How can a small helical protein hold on to a surface crowded with negative charge? This site on a lipoyl-binding domain-containing protein from Moraxella catarrhalis presents aspartates and glutamates among valines and threonines, on strands and loops. Any partner must make up for the water it strips from those acids.

Target: MAEIKAPVFPESVQDGTIVEWHVAEGEAVSRDQLLAEVETDKVVLEIVAPDDGVITSIVKNVDDTVLSAEVVAIFEAGASASAGEAPSKDGELSKDEADKGTTIDPASVAAPVQPITHF

Starting binder: SMSARERRRAERAAERFLRYYYRYRDGGDPDAFRKMRRIARRSERYRYYPYRRFRREGMAEDFLRIRRRLLQ

The predicted pose of the binder on its target:
Amino acid sequence: MAEIKAPVFPESVQDGTIVEWHVAEGEAVSRDQLLAEVETDKVVLEIVAPDDGVITSIVKNVDDTVLSAEVVAIFEAGASASAGEAPSKDGELSKDEADKGTTIDPASVAAPVQPITHF
Amino acid sequence: SMSARERRRAERAAERFLRYYYRYRDGGDPDAFRKMRRIARRSERYRYYPYRRFRREGMAEDFLRIRRRLLQ
Repeated sequence: MAEIKAPVFPESVQDGTIVEWHVAEGEAVSRDQLLAEVETDKVVLEIVAPDDGVITSIVKNVDDTVLSAEVVAIFEAGASASAGEAPSKDGELSKDEADKGTTIDPASVAAPVQPITHF
Repeated sequence: SMSARERRRAERAAERFLRYYYRYRDGGDPDAFRKMRRIARRSERYRYYPYRRFRREGMAEDFLRIRRRLLQ
């Protein structure tokens, strides 16, 4: 078993927060697959899989604080996920014409910064 | 203008901001306060989306008050 760690943070950053997990425990992953995102004072950092394998345990969950290079998950290397059956889903949609709304035009609901503190 | 990915991140940050606000308001959690401050200081866009969420909850004035504390 191996450890998945947060990246080393930039020099002036002391910690970050896990803001999203893109995979779940038990899920097979491929090398370089995006696993999680960490928000810091400066940037949002990404945690990616170091190799093909399976996530066996998630140690730091969404909203948890994480330090530079801290363990966030446990991983079993060697299982391939590149042949996963899963789809990235949706596909078919095939022609999702608007029903799923994924093609909803953002411009019609665009509210670009309107009521921010007034400028 | 903001890309679709940037907009989704800002919207998710607003959801987290509201969750952190409740943790801070209801339990005084200093970690929640710090996380709200982190969101508030990143960019103006990360400030606008939380404001809209607070307004939808009838808490627009609460947002202005907490924002003042967050930014000193």

Every structure and outcome here is computed; none was measured at the bench.

The binder's first helix pairs arginines with the target's Glu20, Glu37, Glu39, Glu46 and Asp63, while its second faces Asp15, Thr17 and the Glu39 to Asp41 stretch. Each step makes replacements in the template, the best binder so far.

## Step 1: Arg38Trp and Phe63Tyr

Binder Arg38 forms salt bridges with target Asp15 and Asp41 and a hydrogen bond with Thr17; binder Phe63 has no lasting contact. Predicted binding is essentially unchanged, so the template stays. In a shifted pose, tryptophan lies against target Asp15, Gly16 and Glu39 to Asp41, its broad ring perhaps compensating for the lost charge pairs.

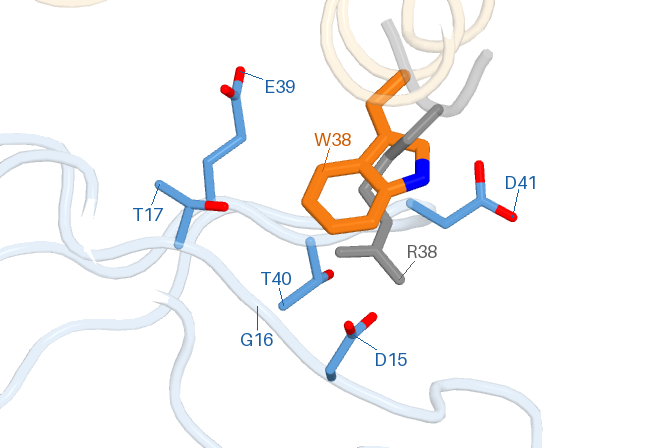
Arg38Trp near target Asp15, Thr17 and Asp41, with the old side chain gray, the new one orange and target residues blue. These views use one predicted model apiece and draw its polar contacts as dashes; a bond that most other predictions lack is treated as absent in the text.

## Step 2: Arg42Ile and Arg45Ala

Binder Arg42 pairs with target Glu39 and hydrogen-bonds to the Thr40 backbone; Arg45 has no regular partner. Predicted binding is greatly improved, and this becomes the template. Isoleucine rests against Glu39, and the binder resettles, pairing its Arg12 with target Glu37 and its Lys35 with target Asp63. Thinning out crowded arginines may allow a better fit, though neither replacement can be credited alone.

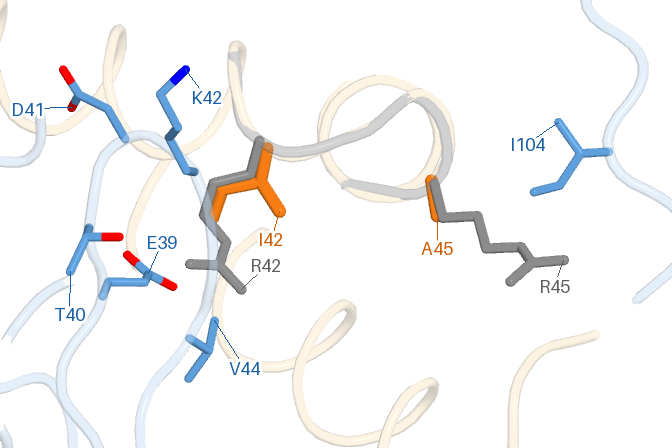
Arg42Ile and Arg45Ala, superimposed near target Glu39, Thr40 and Lys42.

## Step 3: Tyr24Trp and Arg38Trp

Binder Tyr24 makes no consistent contact, while Arg38 still bridges target Asp15 and Asp41. The variant outperforms the template in silico and takes its place. Trp24 stays off the target, Trp38 covers the same patch as in step 1, and binder Ile39 now meets target Glu39. The ring may fit better after the step 2 replacements, although Trp24 could contribute indirectly.

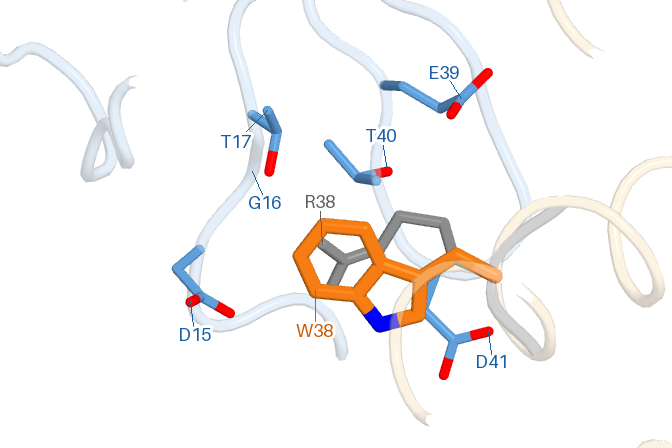
Arg38Trp, superimposed near target Asp15, Gly16 and Asp41.

## Step 4: Glu44Asn and Phe63Arg

Binder Glu44 hydrogen-bonds to target His118, and Phe63 grazes target Phe119. Predicted binding is sharply reduced, with no reliable pose. Asparagine may be too short to keep the bond, or arginine may disturb the binder's own packing.

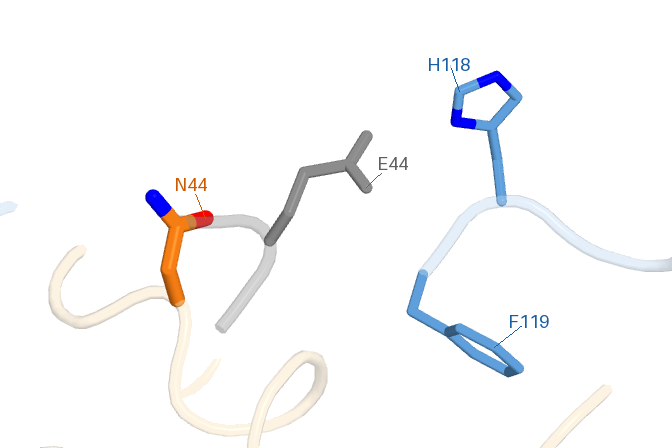
Glu44Asn, overlaid near target His118 and Phe119.

## Step 5: Lys35Leu and Trp38Tyr

Binder Lys35 leans on target Thr17, and Trp38 spans the patch from Asp15 to Asp41. This pair underperforms badly in silico, leaving the binder's placement uncertain. Tyrosine offers a smaller ring and leucine removes a charge suited to acidic surroundings; either could matter.

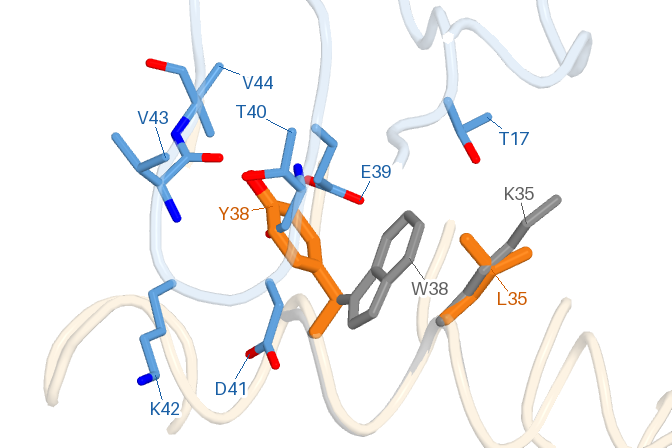
Trp38Tyr and Lys35Leu, overlaid near target Thr17 and Glu39 to Val44.

## Step 6: Arg16Ile and Glu44Met

Binder Arg16 lies against target Val19 and pairs with Glu39; Glu44 bonds to target His118. Predicted binding is much reduced, and no dependable arrangement emerges. Both new side chains are nonpolar, so the lost polar links are a plausible cause.

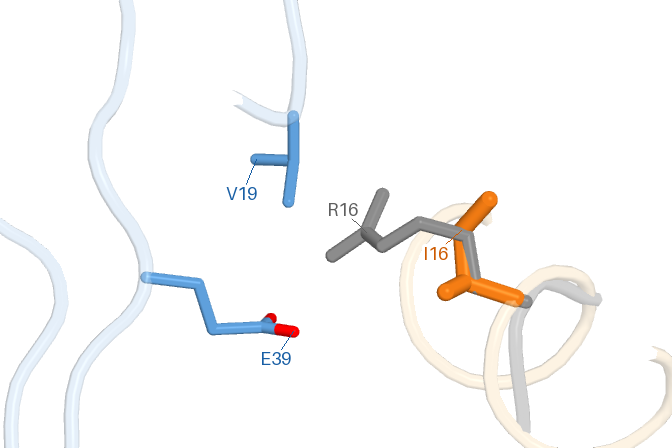
Arg16Ile, overlaid near target Val19 and Glu39.

## Step 7: Trp38Arg and Arg41Glu

Binder Trp38 covers target Asp41 and its neighbours, while Arg41 pairs with Asp41 close to the target's positive Lys42. The variant falls far below the template in silico, without a trustworthy pose. Besides the loss of the ring, the new glutamate would probably repel Asp41.

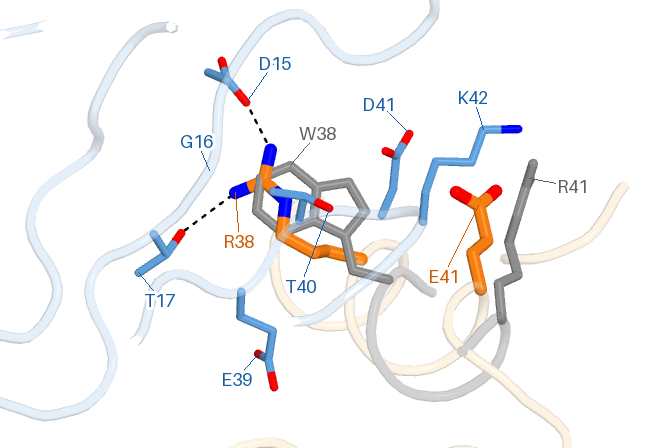
Trp38Arg and Arg41Glu near target Asp15, Asp41 and Lys42.

## Step 8: Arg12Phe and Leu64Ile

Binder Arg12 bridges target Glu20 and Glu37; Leu64 brushes target Phe119. Predicted binding is strongly reduced. The pose moves, Phe12 only skims Glu20, and Ile64 loses touch with the target. An uncharged ring cannot form salt bridges, which likely explains much of the decline.

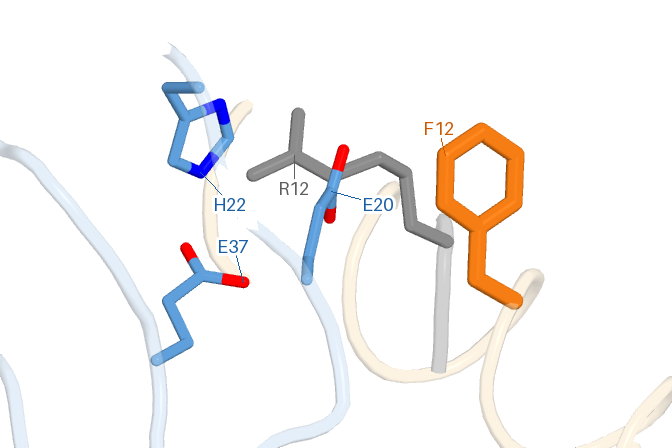
Arg12Phe near target Glu20, His22 and Glu37.

## Step 9: Glu11Arg and Trp38Arg

Binder Glu11 has no stable partner, and Trp38 rests on the target's Asp15 to Asp41 patch. In silico, the result underperforms by a wide margin. Arg11 grazes target Asp96 and Arg38 recovers its salt bridges, but binder Arg34 and Ile39 lose their partners as the pose shifts. Restored charge pairs apparently do not ensure a better overall fit.

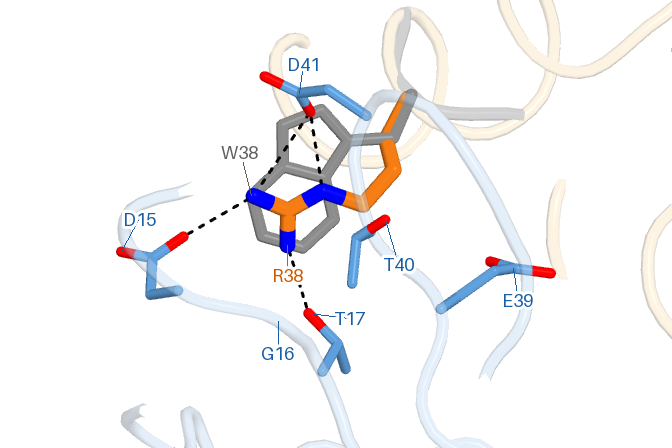
Trp38Arg, superimposed near target Asp15, Thr17 and Asp41.

## Step 10: Arg12His and Trp38Lys

Binder Arg12 holds target Glu20 and Glu37, while Trp38 covers Asp15, Gly16 and Glu39 to Asp41. Again predicted binding is heavily reduced. Histidine, shorter and mostly neutral, scarcely reaches Glu20. Lysine pairs with Asp15 but leaves Glu39 and Thr40, so both positions may contribute to the loss.

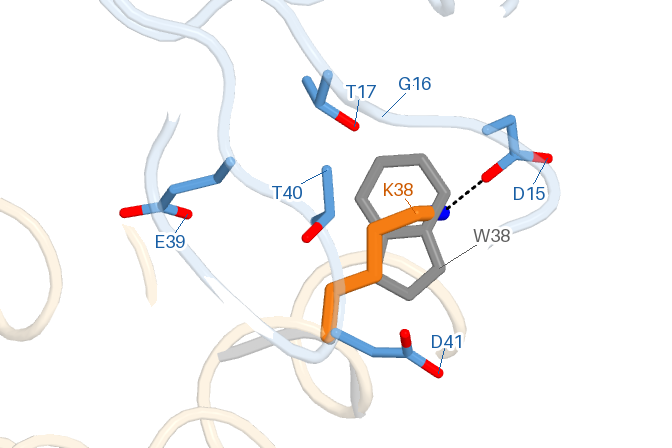
Trp38Lys, superimposed near target Asp15, Gly16 and Asp41.

## Step 11: Ile42Ser and Tyr48Phe

In the template, binder Ile42 sits against target Lys42, and Tyr48 against target Phe119. The variant greatly underperforms in silico and has no convincing pose. Serine gives up nonpolar bulk, perhaps the larger disruption, but the missing tyrosine hydroxyl cannot be ruled out.

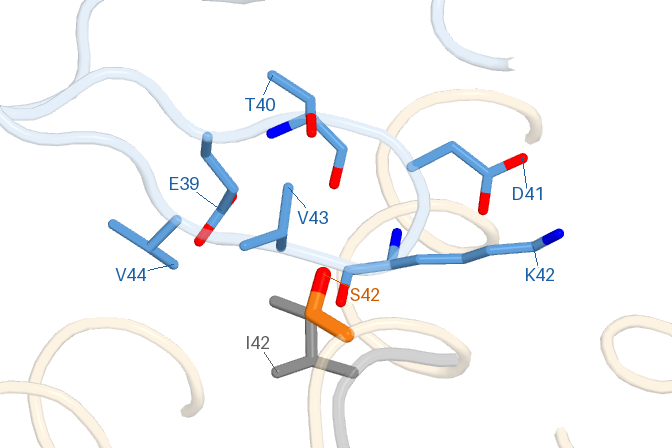
Ile42Ser, overlaid near target Glu39 to Val44.

## Step 12: Ile39Gln and Phe63Glu

Binder Ile39 touches target Glu39, and Phe63 lightly meets target Phe119. Predicted binding is steeply reduced, and the complex is poorly defined. Making both residues polar may weaken the binder's core as well as its interface.

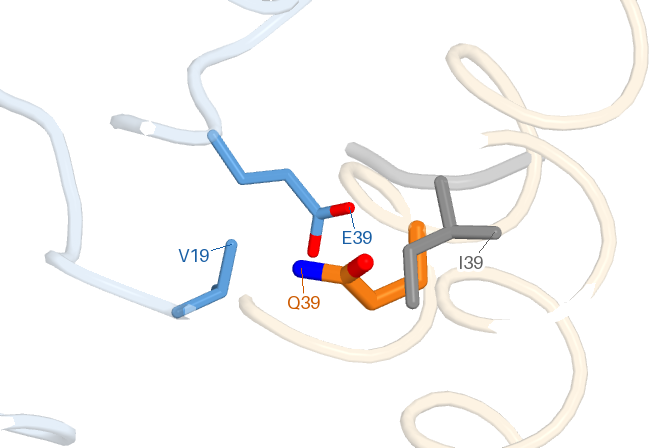
Ile39Gln, overlaid near target Val19 and Glu39.

## Step 13: Lys35His and Tyr46Met

Binder Lys35 contacts target Thr17, and Tyr46 rests on target Val44. A large reduction in predicted binding follows, with no secure placement. As in step 5, lysine's reach and charge may be missed, as may the flat ring over the valine.

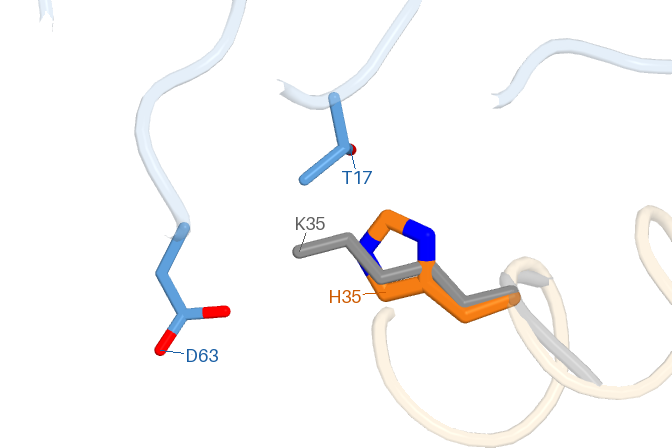
Lys35His, overlaid near target Thr17 and Asp63.

## Step 14: Trp38Tyr and Arg67Gln

Binder Trp38 occupies its usual patch; Arg67 hydrogen-bonds to the target's His118 backbone and lies against Phe119. The pair performs far worse in silico and yields no reliable complex. Tyrosine at 38 is suspect again, but the shorter glutamine might also lose hold of the target's tail.

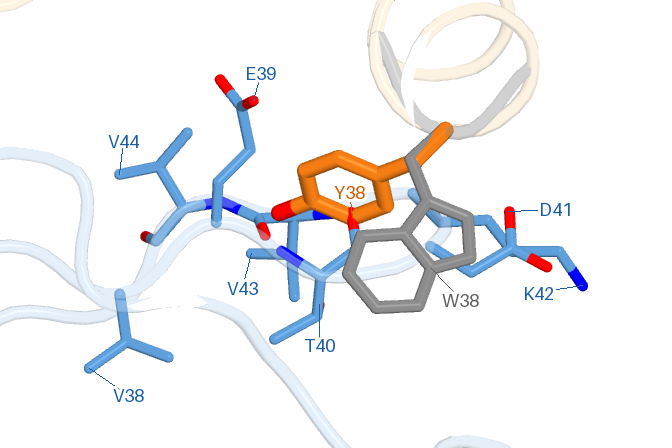
Trp38Tyr, overlaid near target Val38 to Val44.

## Step 15: Arg16Ala and Tyr48Asn

Binder Arg16 engages target Val19 and Glu39, while Tyr48 meets target Phe119. Predicted binding is much reduced, and the pose is unresolved. Removing a salt bridge and an aromatic contact together probably loosens separate parts of the interface.

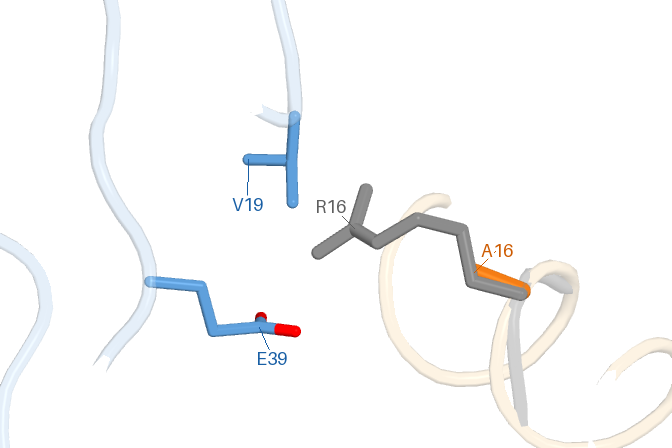
Arg16Ala, overlaid near target Val19 and Glu39.

## Step 16: Arg7Glu and Trp38Arg

Binder Arg7 has no persistent contact; Trp38 lies across target Asp15, Gly16 and Glu39 to Asp41. The variant underperforms in silico, though more moderately. Glu7 brushes target Pro106, and Arg38 regains its salt bridges while binder Ile39 and Arg41 lose theirs or other contacts with target Glu39 and Asp41. As in step 9, tryptophan seems to support the better arrangement.

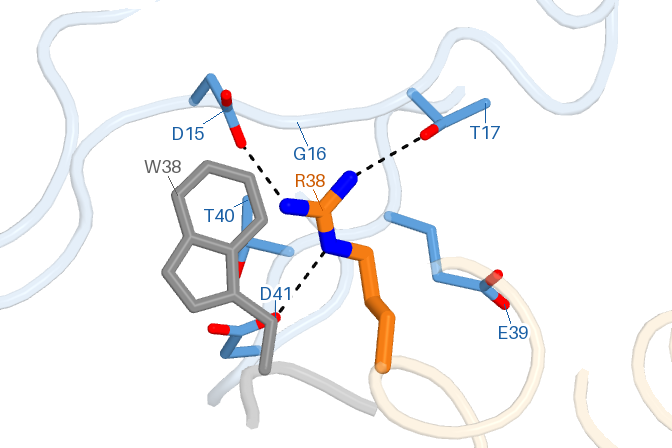
Trp38Arg near target Asp15, Thr17 and Asp41.

## Step 17: Trp38Glu and Tyr46Glu

Binder Trp38 faces the target's acidic patch, and Tyr46 covers target Val44. Predicted binding is severely reduced, with no credible pose. Both rings give way to negative charges, which this surface likely repels.

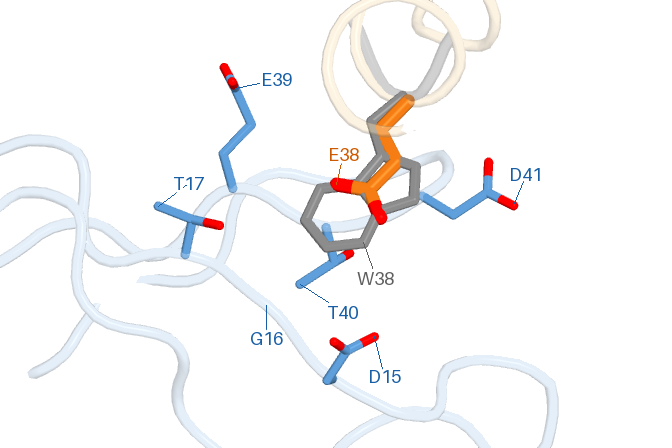
Trp38Glu, overlaid near target Asp15, Glu39 and Asp41.

## What the target asks of a binder

The best design is the step 3 template, carrying Tyr24Trp, Arg38Trp, Arg42Ile and Arg45Ala. It far outperforms the starting binder in silico, with a confidently modelled interface.

Final binder: SMSARERRRAERAAERFLRYYYRWRDGGDPDAFRKMRWIARISEAYRYYPYRRFRREGMAEDFLRIRRRLLQ

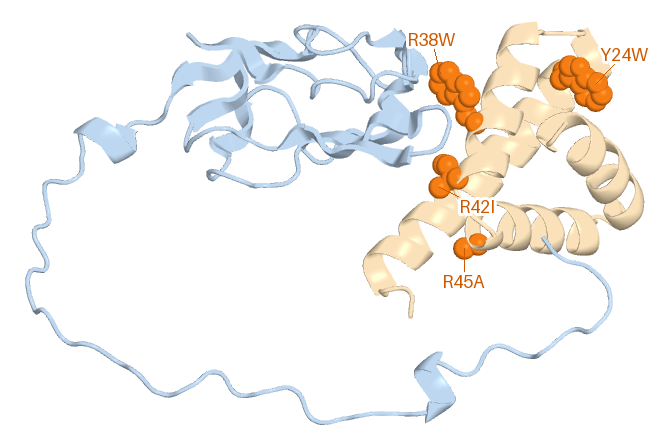
The final complex, with the target pale blue, the binder pale orange and the replaced side chains as orange spheres.

The predictions favor arginines at binder positions 9, 12 and 16, reaching target Glu20, Glu37, Glu39 and Glu46. On the second helix, they favor tryptophan at 38 and isoleucines at 39 and 42, packed against the target's Glu39 to Lys42 stretch. Around these, binder Arg34 and Arg41 pair with target Asp15 and Asp41, and Lys35 rests on Thr17.

Further along, binder Tyr46 covers target Val44, while Glu44, Arg47, Tyr48, Tyr51 and Arg67 gather around the target's His118 and Phe119.

Because replacements come in pairs, individual preferences remain inferences. Still, the predictions discourage removing the arginines at 12 and 16, shrinking the ring at 38, making the isoleucines polar, or pointing acids at the target's acids. They favor a close-packed nonpolar centre bordered by salt bridges.